**Scientist:** The surface this minibinder covers is a stretch of strand and loop, with a short helical patch at one end, on a chromo domain-containing protein from Fusarium.

The target sequence is: MAHHISSPNSWTITPSPMESVHPNFLILKHKVDTVGDKDGPFVALFIKGSKSRARWEGWVDERLVHERDEGKLLTYWQKVGGRDAQGLGETYPLRILHAHRRRKNGQGTEYFVQYVGYPNDDAINQWEPESKVLEA

The 82-residue starting binder is: GFTEESVRQIVQQSADEVNEIDAASGGLTSEERRNRYSKVAEYLADEARAVRKEAETNEDLDDALRELTDLHRKIYHLVAAQ

In silico complex, binder last:
């Protein structure tokens, strides 16, 4: 049986900035900052919404937006002509970890991952070795 | 049931269809490309779900399943890009 894991919040001390944003938020635009081949693309979305009954807006990392509301993010990418058309491709996607299991060769761990910017769908998700997951 | 070979044939047939769509792209409208890519994506999604179910108890399918889902993922945003 594969073990399921939640988001790796144990890796960070700081709660997601999207946690307190009202669910009706809007995604208005994005920016991409490529830091050469070493770090992969940084993608952020400009969010307009509410926190504690007050208007709020700001840039938020794509992974955090995806974890908050996958549907809105995927709809946004479709609206702007597709994530790949923005030059992002699969080469440097961040991953959302859903489960883990022991590798069949007995050595190491694999994670069942969803790719940021892609749906949570068994037809797309995949088991990846821990080494590839930690590298991202 | 599936075998490693039969799953890889699915991958190959689908990759060939994508290549045919790419080769014809100048003669197709955006809507025609989107429709043809969407049909490939839908087929791959159905097969991936079926193969993954069998792979739960047949680890010989795992590598071929990875190839299948890799191809499906590459096509996912091609549909949106049209």
């Amino acid at each position: 049986m594969a073990h399921h894991i939640s988001s790796p919040n144990s890796w960070t001390i700081t709660p997601s900035p999207m946690e307190s944003v009202h669910p009706n938020f809007l995604i208005l635009k994005h920016k991409v900052d490529t830091v050469g081949d070493k770090d992969g693309p940084f993608v952020a979305l400009f969010i307009k919404g509410s926190k504690s009954r007050a208007r709020w807006e700001g840039w938020v990392d794509e992974r955090l937006v995806h974890e908050r509301d996958e549907g809105k993010l995927l709809t946004y990418w479709q609206k702007v002509g597709g994530r790949d058309a923005q030059g992002l491709g699969e080469t440097y996607p961040l991953r959302i970890l859903h489960a883990h299991r022991r590798r069949k060769n007995g050595q190491g761990t694999e994670y069942f991952v969803q790719y940021v910017g892609y749906p949570n769908d068994d037809a797309i998700n995949q088991w990846e070795p821990e080494s590839k997951v930690l590298e991202a | 049931g599936f075998t490693e070979e039969s799953v890889r044939q699915i991958v190959q047939q689908s990759a060939d269809e994508v290549n045919e769509i790419d080769a014809a792209s100048g003669g197709l409208t955006s809507e025609e490309r989107r429709n043809r890519y969407s049909k490939v994506a839908e087929y791959l999604a159905d097969e991936a779900r079926a193969v993954r179910k069998e792979a739960e108890t047949n680890e010989d399918l795992d590598d071929a399943l990875r190839e299948l889902t890799d191809l499906h993922r590459k096509i996912y945003h091609l549909v949106a890009a049209q």

How do the two meet?

**Colleague:** The binder's second and third helices lie along the target segment from Tyr118 to Trp127, and the third also reaches target Arg83 and Asp84. All structures and binding effects here are computed, not measured, and may be mistaken. Each candidate is compared with the working design, the best one so far.

**Scientist:** What does A48F do, in the second helix?

**Colleague:** Computed binding goes down sharply. Binder Ala48 rests against target Ala123, and with phenylalanine there the binder has no reliable placement. The ring may need more room than this spot offers.

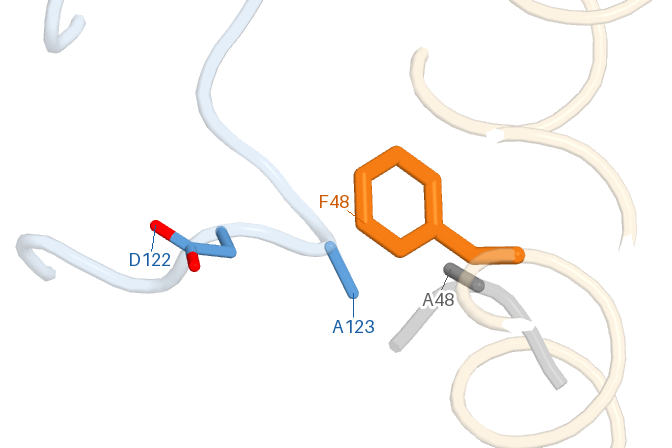
A48F near target Asp122 and Ala123, with the old side chain gray, the new one orange and target residues blue. In every panel, a dashed line is a polar contact in that particular model; the text goes by what most predictions agree on, which may be fewer bonds.

**Scientist:** And H77K, in the third helix?

**Colleague:** It is predicted to weaken binding greatly. Binder His77 touches target Arg83, Asp84 and Tyr118 and hydrogen-bonds to the backbone of target Gly117. Lysine leaves the docking uncertain, perhaps because a flexible, positive chain fits this site poorly.

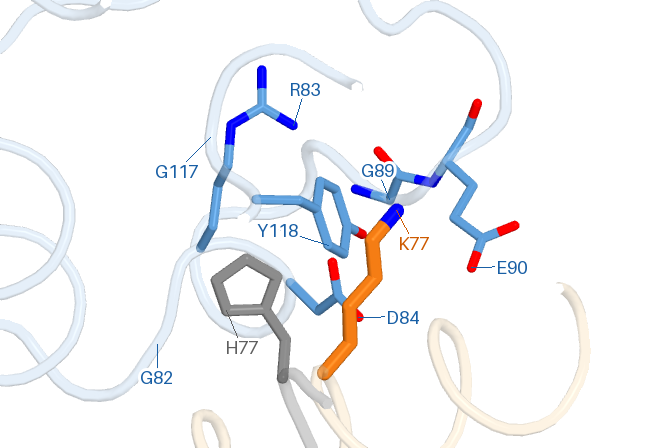
H77K laid onto the earlier pose, near target Arg83, Asp84, Gly117 and Tyr118.

**Scientist:** What about H72I/R73I, in the same helix?

**Colleague:** The pair is expected to hurt badly. Binder His72 hydrogen-bonds to the backbone of target Ala123, and binder Arg73 forms a salt bridge with target Glu90. Isoleucine can do neither, and no convincing complex emerges, though the two mutations' effects cannot be separated.

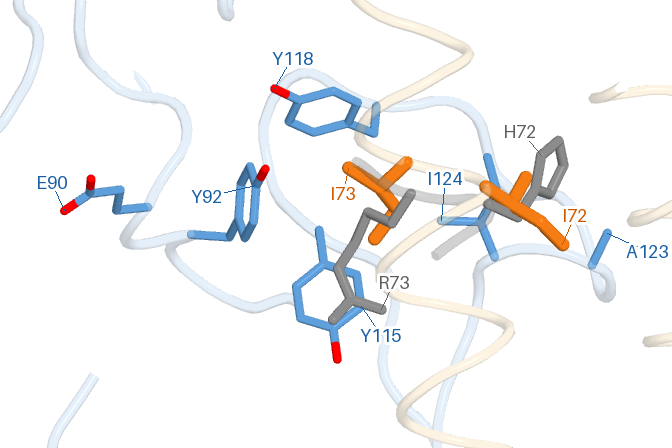
H72I/R73I with target Glu90, Tyr118, Ala123 and Ile124.

**Scientist:** How does A48Y fare?

**Colleague:** It is predicted to impair binding severely, leaving no dependable bound arrangement. Like phenylalanine, tyrosine puts a large ring where a methyl group meets target Ala123, so crowding is again plausible.

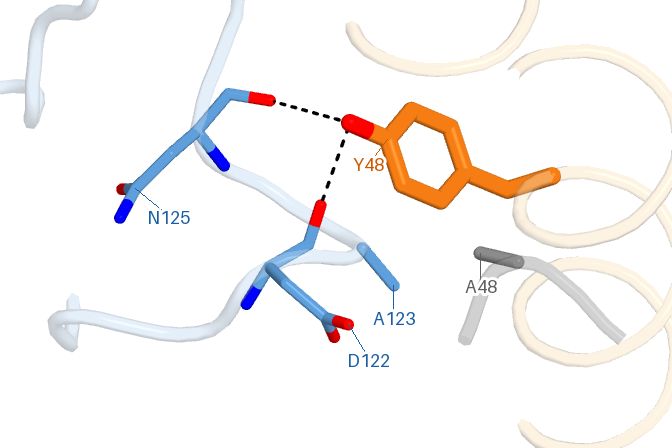
A48Y beside target Asp122, Ala123 and Asn125.

**Scientist:** What happens with A45G/R66Q, one mutation in each contacting helix?

**Colleague:** Computed binding goes down. Binder position 45 grazes target Ala123 either way. Binder Arg66 lies against target Gln126 and hydrogen-bonds to the backbone of target Trp127, whereas the shorter glutamine only brushes target Gln126 and Lys132. That loss may outweigh a new hydrogen bond from binder Arg52 to target Gln126.

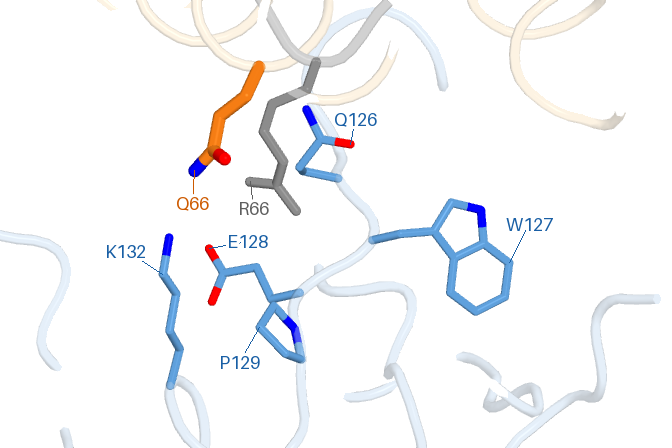
R66Q near target Gln126, Trp127 and Lys132.

**Scientist:** And R73Y?

**Colleague:** It is expected to hurt a great deal, and the binder's position becomes uncertain. Binder Arg73 lies against target Tyr115, Tyr118 and Ile124 while pairing with target Glu90. A rigid, neutral ring probably cannot follow the same path.

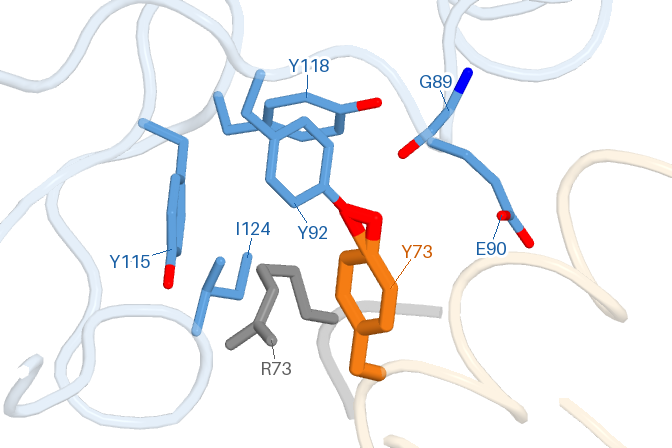
R73Y among target Glu90, Tyr115, Tyr118 and Ile124.

**Scientist:** What does H77D do?

**Colleague:** It is predicted to strengthen binding, and this candidate becomes the working design. Aspartate trades the hydrogen bond to target Gly117 for one to target Tyr118. Binder Arg66 and Asp70 also gain hydrogen bonds to target Gln126, and binder Tyr76 gains one to target Gln78. These apparently outweigh the like charge of nearby target Asp84.

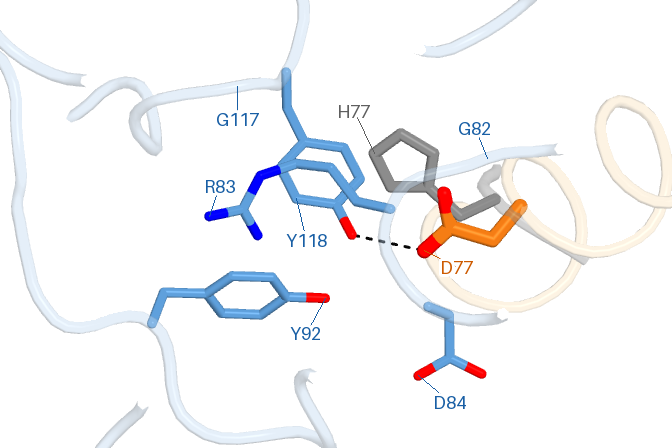
H77D with target Arg83, Asp84, Gly117 and Tyr118.

**Scientist:** How does A48F behave on this new background?

**Colleague:** Computed binding goes down steeply. The ring touches target Asp122 as well as Ala123, but the salt bridges from binder Arg49 to target Asp121 and binder Asp62 to target Arg101 disappear. So does binder Arg52's hydrogen bond to target Asn125. The bulk seems to push other contacts apart.

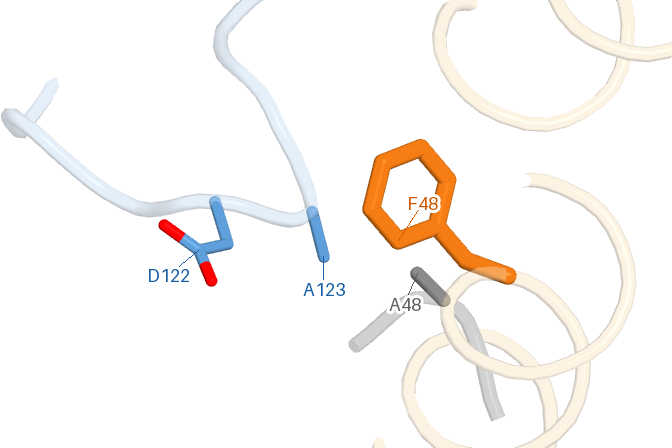
A48F beside target Asp122 and Ala123.

**Scientist:** What about R52L, a turn further along?

**Colleague:** That is predicted to impair binding heavily, with no trustworthy docking. Binder Arg52 leans on target Phe112 and hydrogen-bonds to the backbones of target Asp122 and Asn125. Leucine offers hydrophobic surface but no side-chain donors, which likely explains the loss.

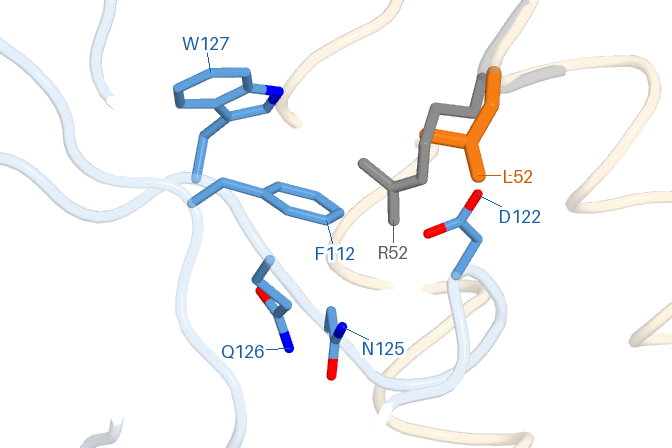
R52L laid onto the earlier pose, near target Phe112, Asp122 and Asn125.

**Scientist:** And A45G alone?

**Colleague:** Computed binding stays about level, so the mutation is not kept. Either residue only skims target Ala123, although binder Tyr76 loses its bond to target Gln78. This suggests that R66Q is the costly half of the earlier pair, though the background differs.

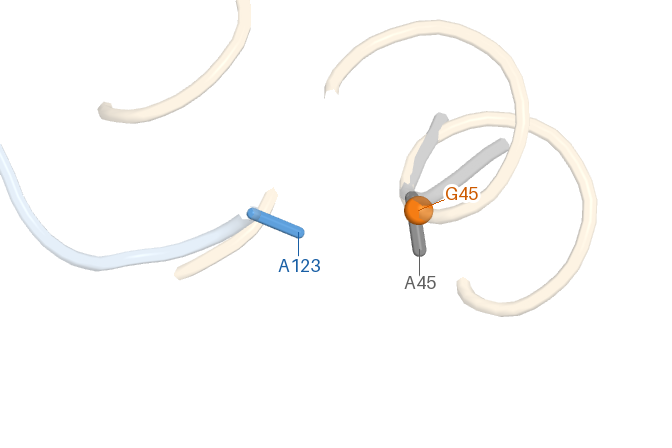
A45G next to target Ala123.

**Scientist:** What does A80E do, near the binder's end?

**Colleague:** Predicted binding is essentially unchanged, and alanine stays. The position's contact moves from target Gln78 to Gly82. Binder Lys74 loses a salt bridge to target Glu90 and binder Tyr76 its bond to target Gln78, so those links may matter little.

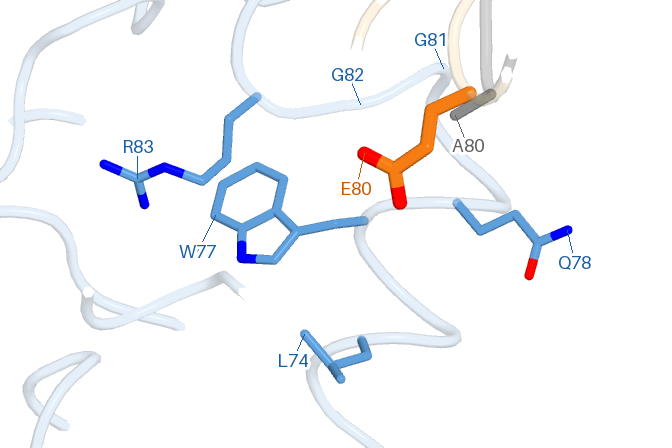
A80E near target Gln78, Gly81 and Gly82.

**Scientist:** How about T57E/D77E?

**Colleague:** Computed binding goes up, and both mutations enter the working design. Binder position 57, in the second helix, has no lasting target contact before or after. Binder Glu77 keeps the hydrogen bond to target Tyr118 and adds bonds to the backbones of target Arg83 and Asp84. Its extra methylene plausibly supplies the reach, but neither mutation is assessed alone.

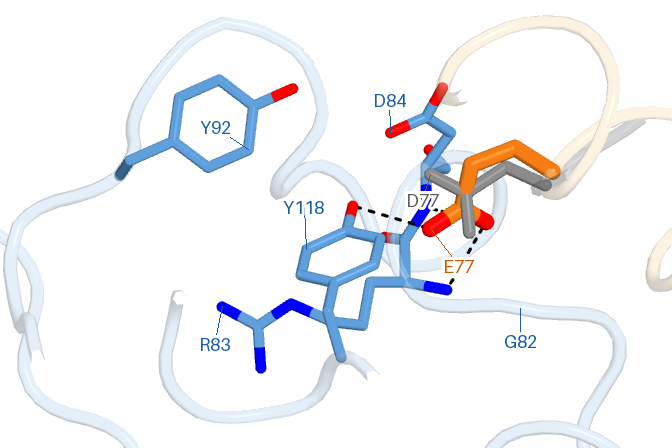
D77E with target Arg83, Asp84 and Tyr118.

**Scientist:** What follows from R73E?

**Colleague:** It is predicted to weaken binding drastically, and no clear binding mode remains. Binder Arg73 now hydrogen-bonds to target Tyr92 and lies against target Tyr118. Glutamate is shorter and may be repelled by target Asp84.

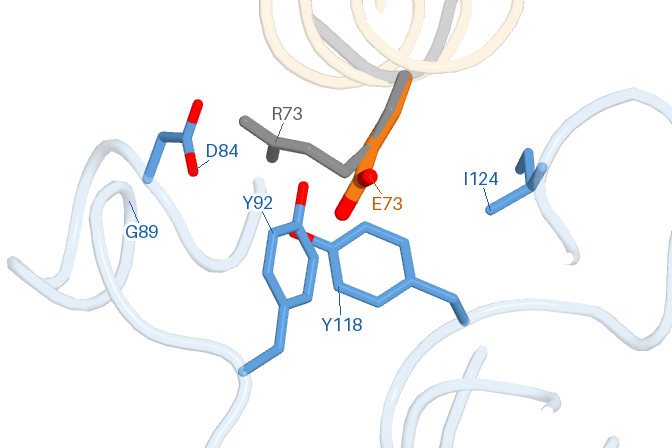
R73E laid onto the earlier pose, near target Asp84, Tyr92 and Tyr118.

**Scientist:** And E77K?

**Colleague:** This is expected to hurt severely, with the binder no longer reliably placed. Binder Glu77 can accept hydrogen bonds from the backbone amides of target Arg83 and Asp84. Lysine cannot, and its favorable charge for Asp84 seems to be no substitute.

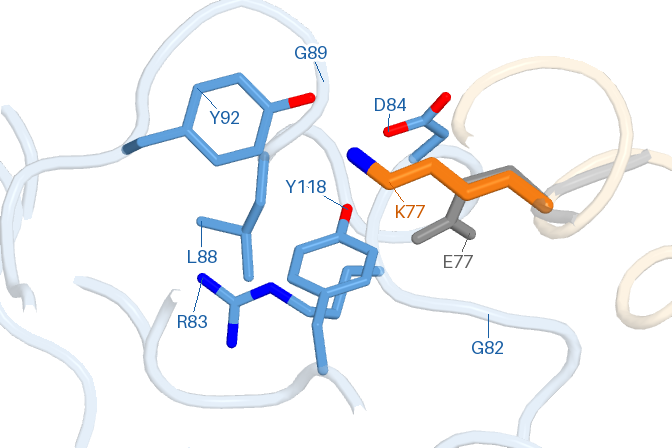
E77K laid onto the earlier pose, near target Arg83, Asp84 and Tyr118.

**Scientist:** What does A48V do?

**Colleague:** It is predicted to improve binding and joins the working design. Valine still rests on target Ala123. Binder Thr69 shifts from target Ala123 to Ile124 and Gln126, and binder Glu59 gains a hydrogen bond to the backbone of target Lys104, although binder Asp62 loses a salt bridge to target Arg103. A little extra volume may seat the helices better without a ring's crowding.

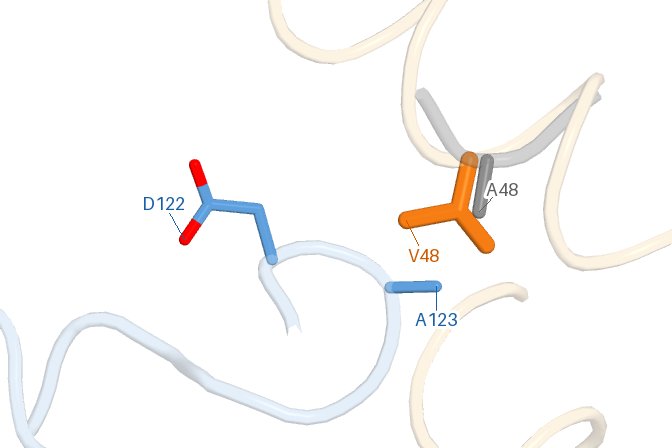
A48V beside target Asp122 and Ala123.

**Scientist:** And T69L, midway along the third helix?

**Colleague:** Computed binding goes down. Leucine keeps threonine's contacts with target Ile124 and Gln126 and adds target Ala123. However, binder Asp70 loses its hydrogen bond to target Gln126, and binder Arg73 leaves target Thr91. The larger side chain may disturb its neighbors.

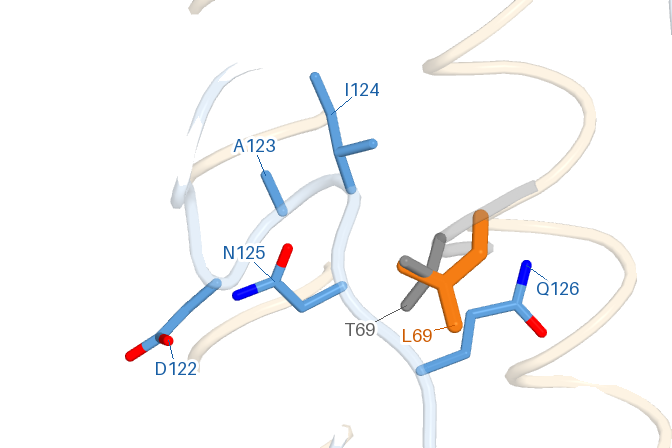
T69L with target Ala123, Ile124 and Gln126.

**Scientist:** How does R49H fare, in the second helix?

**Colleague:** It is predicted to impair binding greatly. Binder Arg49 forms a salt bridge with target Asp121, whereas histidine simply touches target Asp122. Being shorter and mostly neutral, it probably cannot replace that charge pairing.

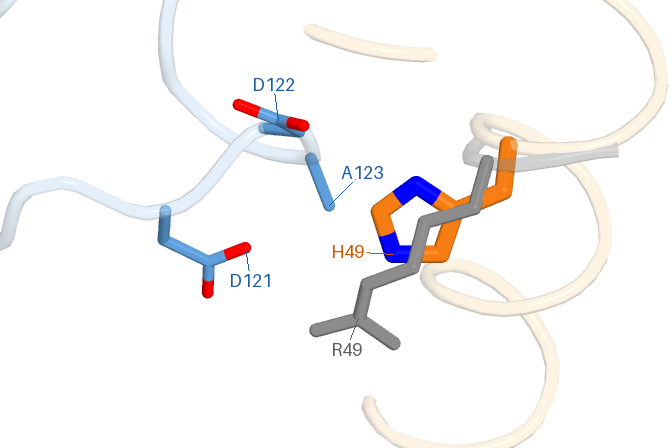
R49H near target Asp121, Asp122 and Ala123.

**Scientist:** What about D62T/R73P?

**Colleague:** Computed binding goes far down, with no credible docking. Threonine removes the charge that binder Asp62 pairs with target Arg101. Proline removes the side chain lying against target Thr91 and Tyr118 and may kink the third helix. Either mutation could be responsible.

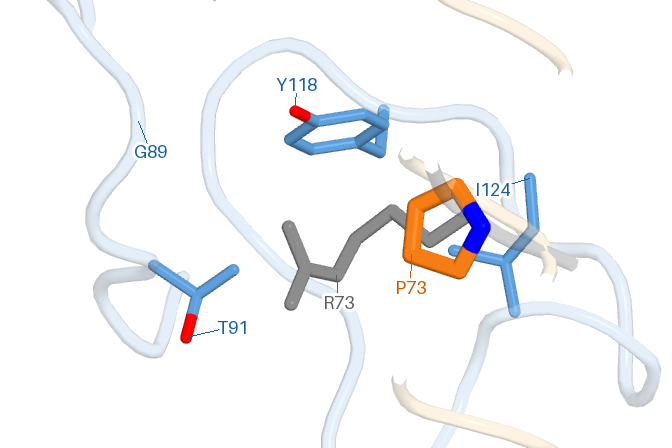
R73P laid onto the earlier pose, near target Thr91, Tyr118 and Ile124.

**Scientist:** And E77A?

**Colleague:** It is expected to hurt considerably. Alanine still touches target Asp84 but loses glutamate's hydrogen bonds to target Arg83, Asp84 and Tyr118. Those bonds appear to be worth much more than relief from the like charge.

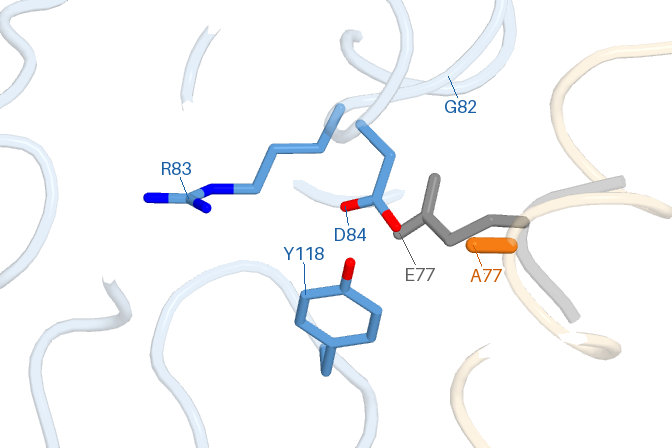
E77A with target Gly82, Arg83, Asp84 and Tyr118.

**Scientist:** Which design comes out best overall?

**Colleague:** The one carrying A48V/T57E/H77E, whose predicted binding is far stronger than the starting binder's and whose interface is confidently modelled.

Its sequence is: GFTEESVRQIVQQSADEVNEIDAASGGLTSEERRNRYSKVAEYLADEVRAVRKEAEENEDLDDALRELTDLHRKIYELVAAQ

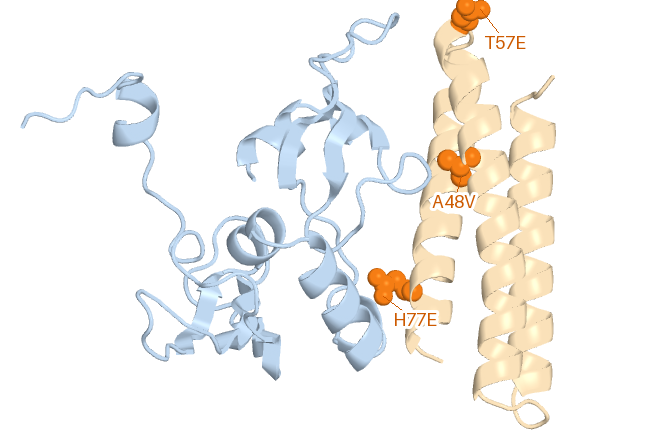
The whole final complex, with the target pale blue, the binder pale orange and the side chains changed by A48V/T57E/H77E as orange spheres.

**Scientist:** So what does this target want from a binder?

**Colleague:** The predictions favor side chains that hydrogen-bond to its exposed backbone. At binder position 77 that means a carboxylate, with glutamate reaching target Arg83 and Asp84 as well as Tyr118. Binder Arg52 serves target Asp122 and Asn125 in the same way, while binder Arg49 supplies the positive partner for target Asp121. Binder position 48 does best with a compact hydrophobic residue, valine, against target Ala123. Threonine is preferred to leucine at 69, and arginine at 73, alongside target Tyr118.

Binder Asp62, Arg66 and His72 also look worth keeping for their links to target Arg101, Trp127 and Ala123 respectively, though they change only in paired mutations. The predictions argue against aromatic rings at binder position 48, lysine or alanine at 77, and giving up the arginines at 49, 52 and 73.